The target is a transcriptional regulator from Hyphomicrobiales.

Target sequence: MSERDKAFDALKRARLAAGGASAIARHLGLTPQAVLQWRSVPPERVLDVERLTGVSRYDLRPDVFGQRPEVA

Starting binder sequence: MSEIDALYDELADILGEGANPEAVTRVVRRALRSDNKDLKKELEKIVKHYYKTSPDREAAEVLRRAYKAEYKKAKAAQ

Folding the sequences together gives this model.
Amino acid sequence: MSERDKAFDALKRARLAAGGASAIARHLGLTPQAVLQWRSVPPERVLDVERLTGVSRYDLRPDVFGQRPEVA
Amino acid sequence: MSEIDALYDELADILGEGANPEAVTRVVRRALRSDNKDLKKELEKIVKHYYKTSPDREAAEVLRRAYKAEYKKAKAAQ
């Protein structure tokens, strides 16, 4: 599964966890039309979406945050 | 979840997964045939905004074409 497919799947999980695209929009002060266009969570929103939904930044945008650190 | 919220979520999934024309058509048809006039208004806003702003031109065309076709069908069914 490509990083792009992973990022989209993570976005879908985040929408489900938050109660929908409109819920994410309300929480972040965005329009639902803006969230509708997302193919992945924009880099500047990733940490806020992680906090809101529990979906990891490493899943939401692996191209930005790289590989999940290994737990020691 | 409201009908409008559900419309946004269904379209977000479908349009992000390659904009399957049959799937887009089913969602658009349901919205246009609903007794909920706010749903029809919101769908029109979505179609116009998405076509104007989306970088995915193929998905934007699929949505616009489905809207036009289903609008005609819904009008004829009245």

Every structure and binding outcome here is a computed prediction, and none is measured in an assay.

## Step 1: positions 9 and 13

D to N at position 9 and D to S at position 13, in the binder's first helix, weaken predicted binding. The starting design remains the reference, the best design so far.

Binder D13 forms a salt bridge with target R15, which the short, neutral serine only grazes. N9 keeps the hydrogen bond to the backbone of target A21 but stops packing on G20. Removing negative charge beside an arginine is a plausible cause.

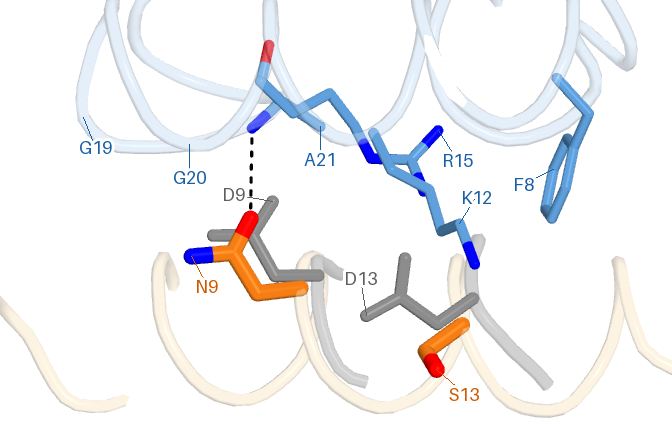
D to N at position 9 and D to S at position 13 near target R15, G20 and A21, with old side chains gray, new ones orange and target residues blue. Each close-up shows one of several predicted models, with close polar atoms joined by dashes; the description keeps to bonds found in a majority of the models.

## Step 2: positions 1 and 16

Introducing M to S at position 1 and G to L at position 16 keeps predicted affinity about level, and neither is retained.

Binder position 1 gives up only a glancing contact. L16 packs on target F8, L11 and R15, far more than glycine can, and its backbone hydrogen-bonds to R39. Elsewhere, binder D9 gains hydrogen bonds to target S22, while binder D5, Y8 and E42 lose contacts. Gains and losses may cancel.

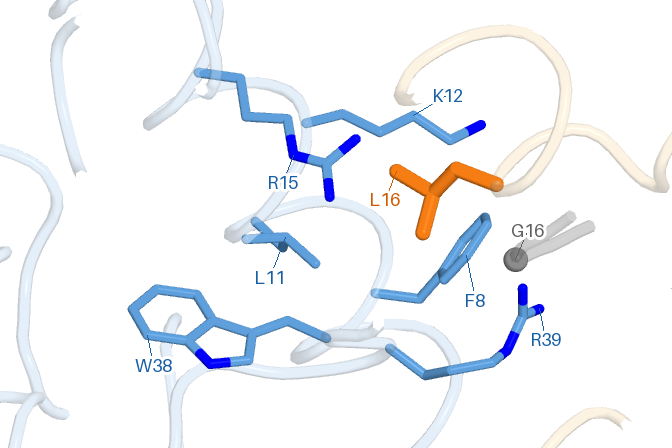
G to L at position 16, beside target F8, L11, R15 and R39.

## Step 3: positions 23 and 49

A to K at position 23 and H to S at position 49 push predicted binding upward, and this design becomes the reference.

Binder position 23, in the second helix, has no lasting target contact before or after. In the third helix, S49 packs on target Q33 as histidine does. A smaller side chain may fit more easily there, but the contacts do not explain the gain or assign it to either mutation.

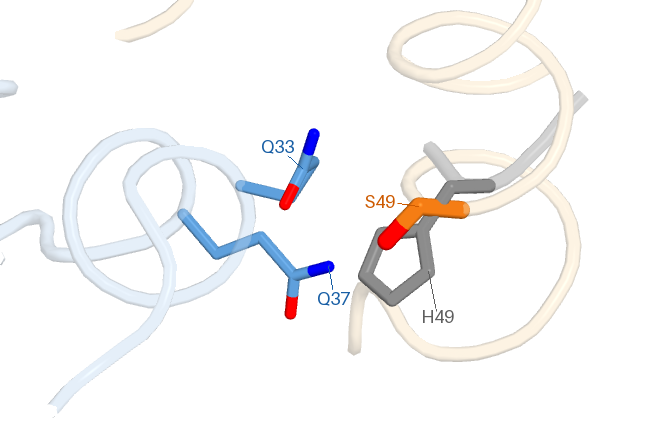
H to S at position 49, beside target Q33 and Q37.

## Step 4: positions 11 and 15

The predicted effect of L to E at position 11 and L to M at position 15 is much weaker binding, with no reliable placement on the target. The reference stands.

Binder L11 only brushes target L36, and L15 hydrogen-bonds to target R39 through its backbone. These leucines may mainly support the binder's own fold, where a charged glutamate could be costly.

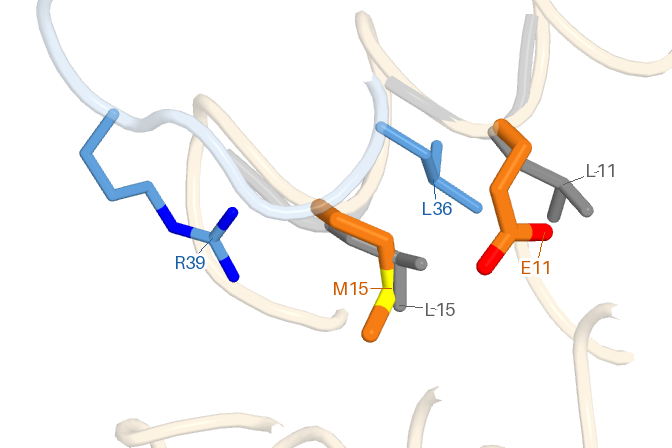
L to E at position 11 and L to M at position 15, overlaid on the reference pose near target L36 and R39.

## Step 5: positions 17 and 56

E to I at position 17 and D to M at position 56 are predicted to impair binding severely, and both are dropped.

Binder E17 packs on target F8 and forms a salt bridge with K12; isoleucine preserves only the packing. Binder D56, in a loop, pairs with target R39, whereas methionine merely rests against Q37 and R39. Nonpolar contact appears a poor substitute for charge pairing at one or both sites.

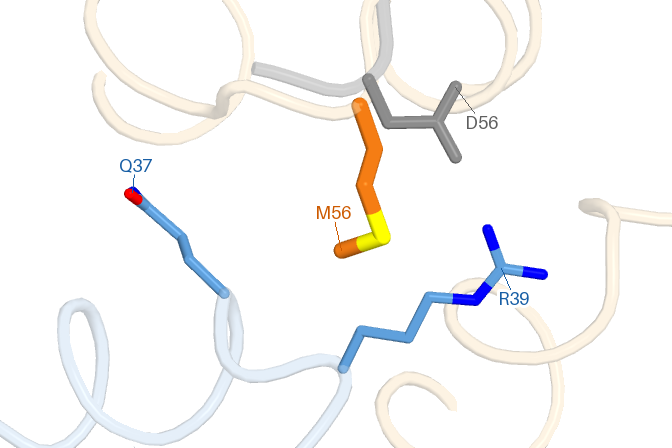
D to M at position 56, beside target Q37 and R39.

## Step 6: positions 8 and 9

Y to D at position 8 and D to H at position 9 sharply weaken predicted binding, leaving the binder's position uncertain. Neither is kept.

Binder Y8 lies against target P32, Q33 and L36 and hydrogen-bonds to Q33. Aspartate is too short and polar to cover that patch. In the reference, binder D9 also forms a salt bridge with target R15, which histidine is unlikely to replace.

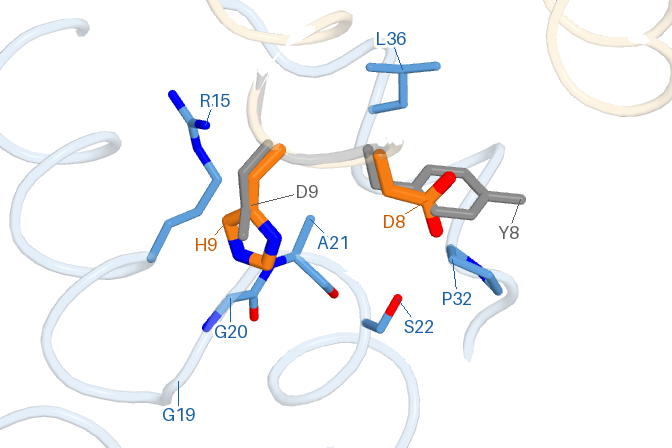
Y to D at position 8 and D to H at position 9, overlaid on the reference pose near target R15, A21, P32 and L36.

## Step 7: positions 6 and 73

Introducing A to L at position 6 and K to E at position 73 raises predicted affinity. Both join the reference.

Neither binder position, in the first and fourth helices respectively, holds a steady contact with the target. The visible change lies elsewhere, as binder K45 now packs on target Q33. An indirect effect on helix packing or overall charge is possible, but the cause is unclear.

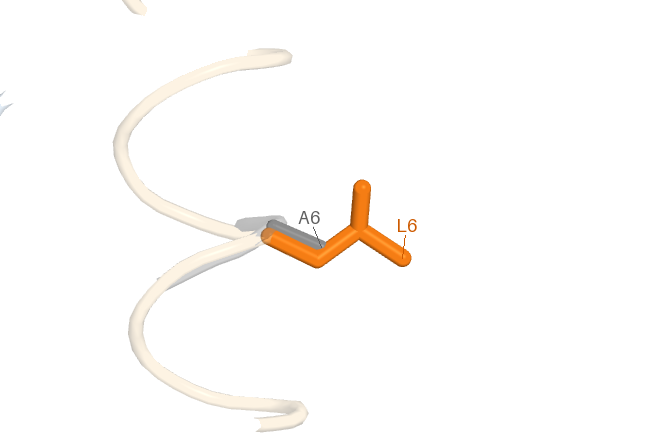
A to L at position 6, with no target residue near enough to show.

## Step 8: positions 20 and 37

N to S at position 20 and K to E at position 37 move predicted binding essentially nowhere, so the reference is unchanged.

Binder position 20 lies in a loop and position 37 in the third helix. Neither engages the target before or after, which may be why even a charge reversal is tolerated.

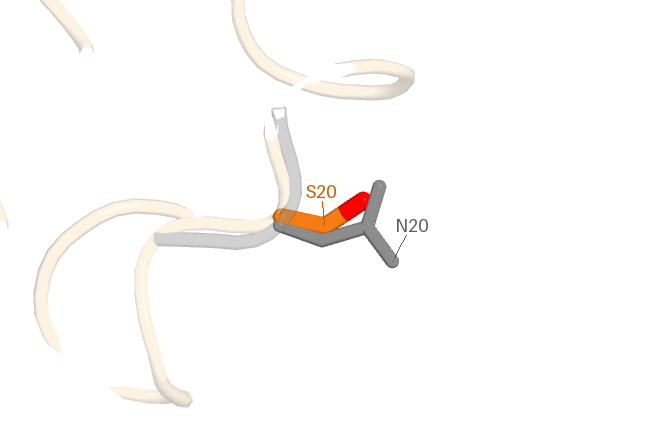
N to S at position 20, with no target residue close by.

## Step 9: positions 42 and 50

With E to L at position 42 and Y to D at position 50, the expected result is far weaker binding, and no dependable pose emerges. Both are discarded.

Binder E42 hydrogen-bonds to target Q33, which a leucine side chain cannot do. Binder Y50 packs on target L36 and Q37 and hydrogen-bonds to R39. Aspartate could in principle attract that arginine, but lacks the ring's reach and nonpolar surface.

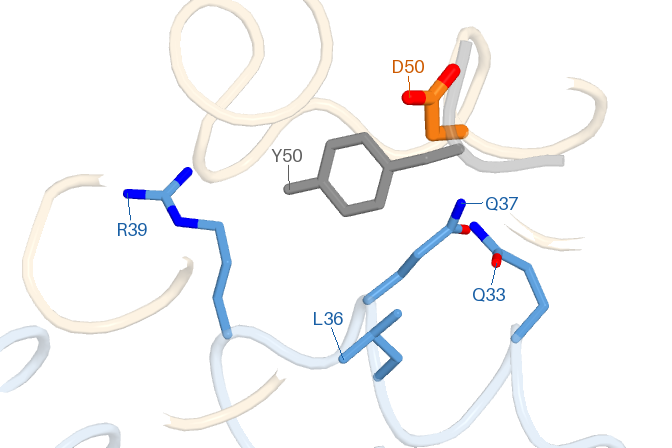
Y to D at position 50, with target L36, Q37 and R39.

## Step 10: positions 49 and 52

S to N at position 49 and K to E at position 52 make little difference to predicted binding and are not adopted.

Binder N49 packs on target Q33, as serine and histidine do, suggesting a permissive site. Position 52 stays clear of the target. Binder K45 loses its contact with Q33, so that contact seems dispensable.

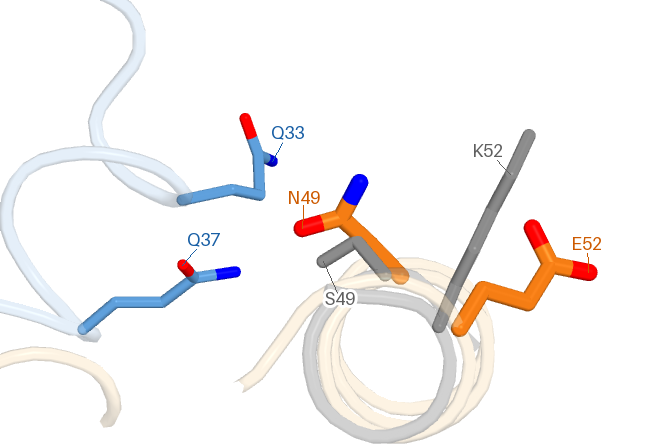
S to N at position 49 and K to E at position 52, with target Q33 and Q37.

## Step 11: positions 8 and 16

Y to M at position 8 and G to M at position 16 greatly weaken predicted binding, and the reference holds.

Binder M8 still packs on target P32 and L36 and reaches A21, S22 and V35, but loses tyrosine's packing and hydrogen bond with Q33. M16 spreads over target F8, L11, K12 and R15, while binder D9 and A12 lose their hold on R15. Since leucine at position 16 is tolerated in step 2, suspicion leans toward the missing tyrosine, though neither mutation is tested alone.

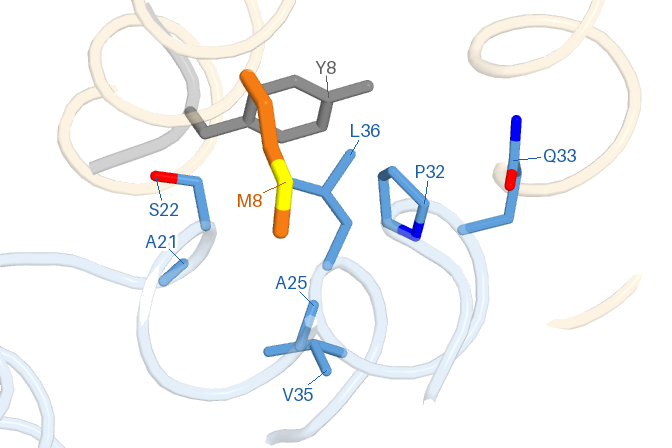
Y to M at position 8, among target P32, Q33, V35 and L36.

## Step 12: positions 17 and 50

Introducing E to R at position 17 and Y to F at position 50 lowers predicted affinity steeply. Neither carries forward.

Binder R17 still packs on target F8 and finds a salt bridge with target D9, but brings positive charge close to K12. Binder D13 switches from target R15 to K12. F50, lacking the hydroxyl, loses the hydrogen bond to target R39 and also leaves L36. Repulsion and a loosened ring may both contribute.

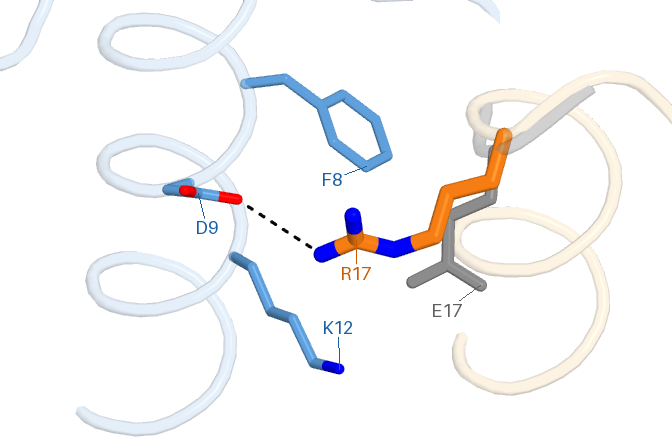
E to R at position 17, beside target F8, D9 and K12.

## Step 13: positions 17 and 59

E to W at position 17 and A to Y at position 59 drive predicted binding far downward, leaving the reference in place.

Binder W17 packs on target D5 and F8 but cannot form a salt bridge with K12. Binder D13 picks up that lysine, apparently without making up the loss. At position 59, tyrosine only skims target R39, as alanine does, and binder L15 loses its backbone hydrogen bond to R39.

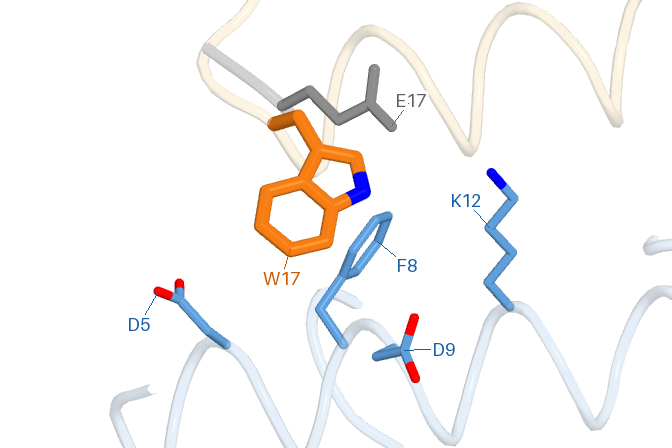
E to W at position 17, beside target D5, F8 and K12.

## Step 14: positions 11 and 50

The modelled effect of L to A at position 11 and Y to R at position 50 is much weaker binding. Both are set aside.

Binder R50 retains only a backbone hydrogen bond to target Q37, and its charge is ill suited to nearby R39. Binder A11, L15 and Y51 now pack on target L36, while binder D9 loses its salt bridge with target R15. The interface seems to resettle less favorably without the larger leucine and the ring.

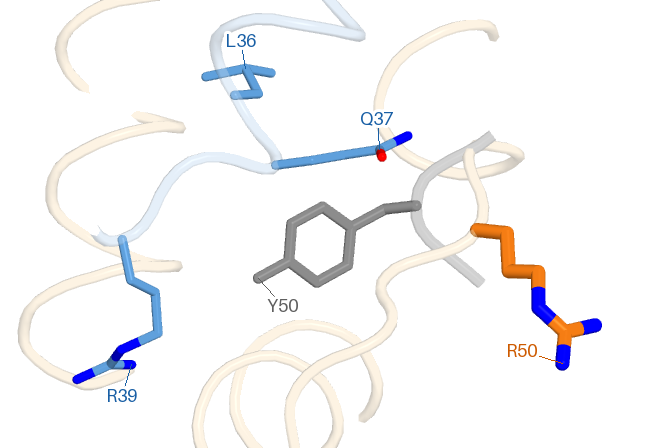
Y to R at position 50, with target L36, Q37 and R39.

## Step 15: positions 17 and 53

E to D at position 17 and T to H at position 53 are expected to impair binding, and the reference is retained.

Binder D17 keeps the charge and the packing on target F8 yet loses the salt bridge with K12, suggesting that length matters too. H53 hardly meets target Q37, to which threonine hydrogen-bonds. Binder S49 takes up bonding to Q37, but L15 and Y50 lose their hydrogen bonds to target R39.

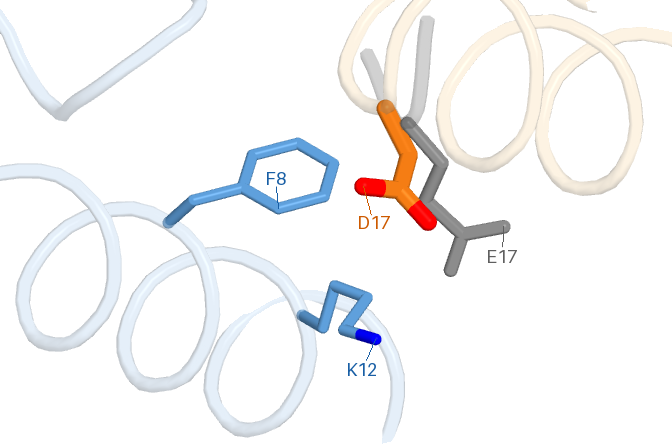
E to D at position 17, beside target F8 and K12.

## Step 16: positions 13 and 17

D to Y at position 13 and E to F at position 17 weaken predicted binding drastically, and no trustworthy complex forms. Neither is kept.

In the reference, these binder acids pair with target R15 and K12, respectively. Aromatic rings can lie against such cations but cannot balance their charge, which plausibly explains the loss.

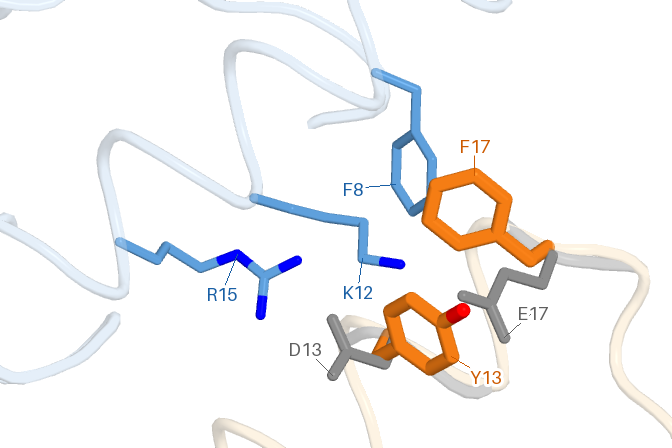
D to Y at position 13 and E to F at position 17, overlaid on the reference pose near target F8, K12 and R15.

## What the predictions favor

The best design comes from step 7, with a confidently modelled interface and much stronger predicted binding than the start. It carries A to L at position 6, A to K at position 23, H to S at position 49 and K to E at position 73.

Final binder sequence: MSEIDLLYDELADILGEGANPEKVTRVVRRALRSDNKDLKKELEKIVKSYYKTSPDREAAEVLRRAYKAEYKEAKAAQ

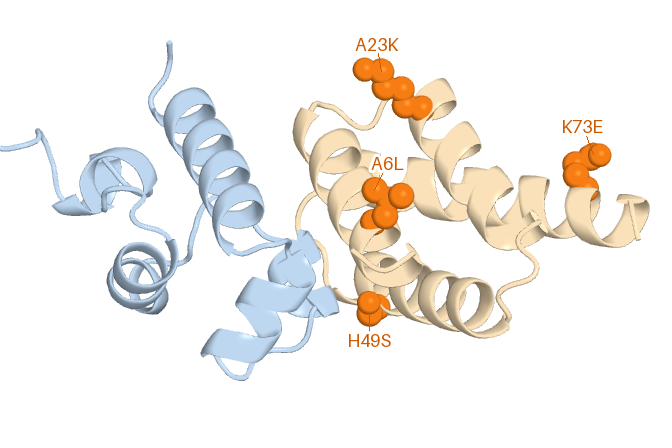
The final complex, with the target pale blue, the binder pale orange and the mutated side chains as orange spheres.

Because mutations come in pairs, individual preferences are inferred. The predictions favor binder acids facing the target's positive charges: D9 and D13 at R15, the longer E17 at K12, and D56 at R39. They also favor tyrosines at binder positions 8 and 50, whose rings pack around target L36 while they hydrogen-bond to Q33 and R39. Binder I46 and A12 add packing on target L36 and R15, and binder D5, E42 and T53 supply hydrogen bonds to target S22, Q33 and Q37.

Binder position 49 accepts small polar side chains, and the leucines at 11 and 15 seem best left alone. The predictions disfavor trading charge pairs for nonpolar bulk, placing positive charge beside target K12 or R39, and replacing either tyrosine. The gains here leave these anchors intact and come from mutations that mostly lie away from the interface.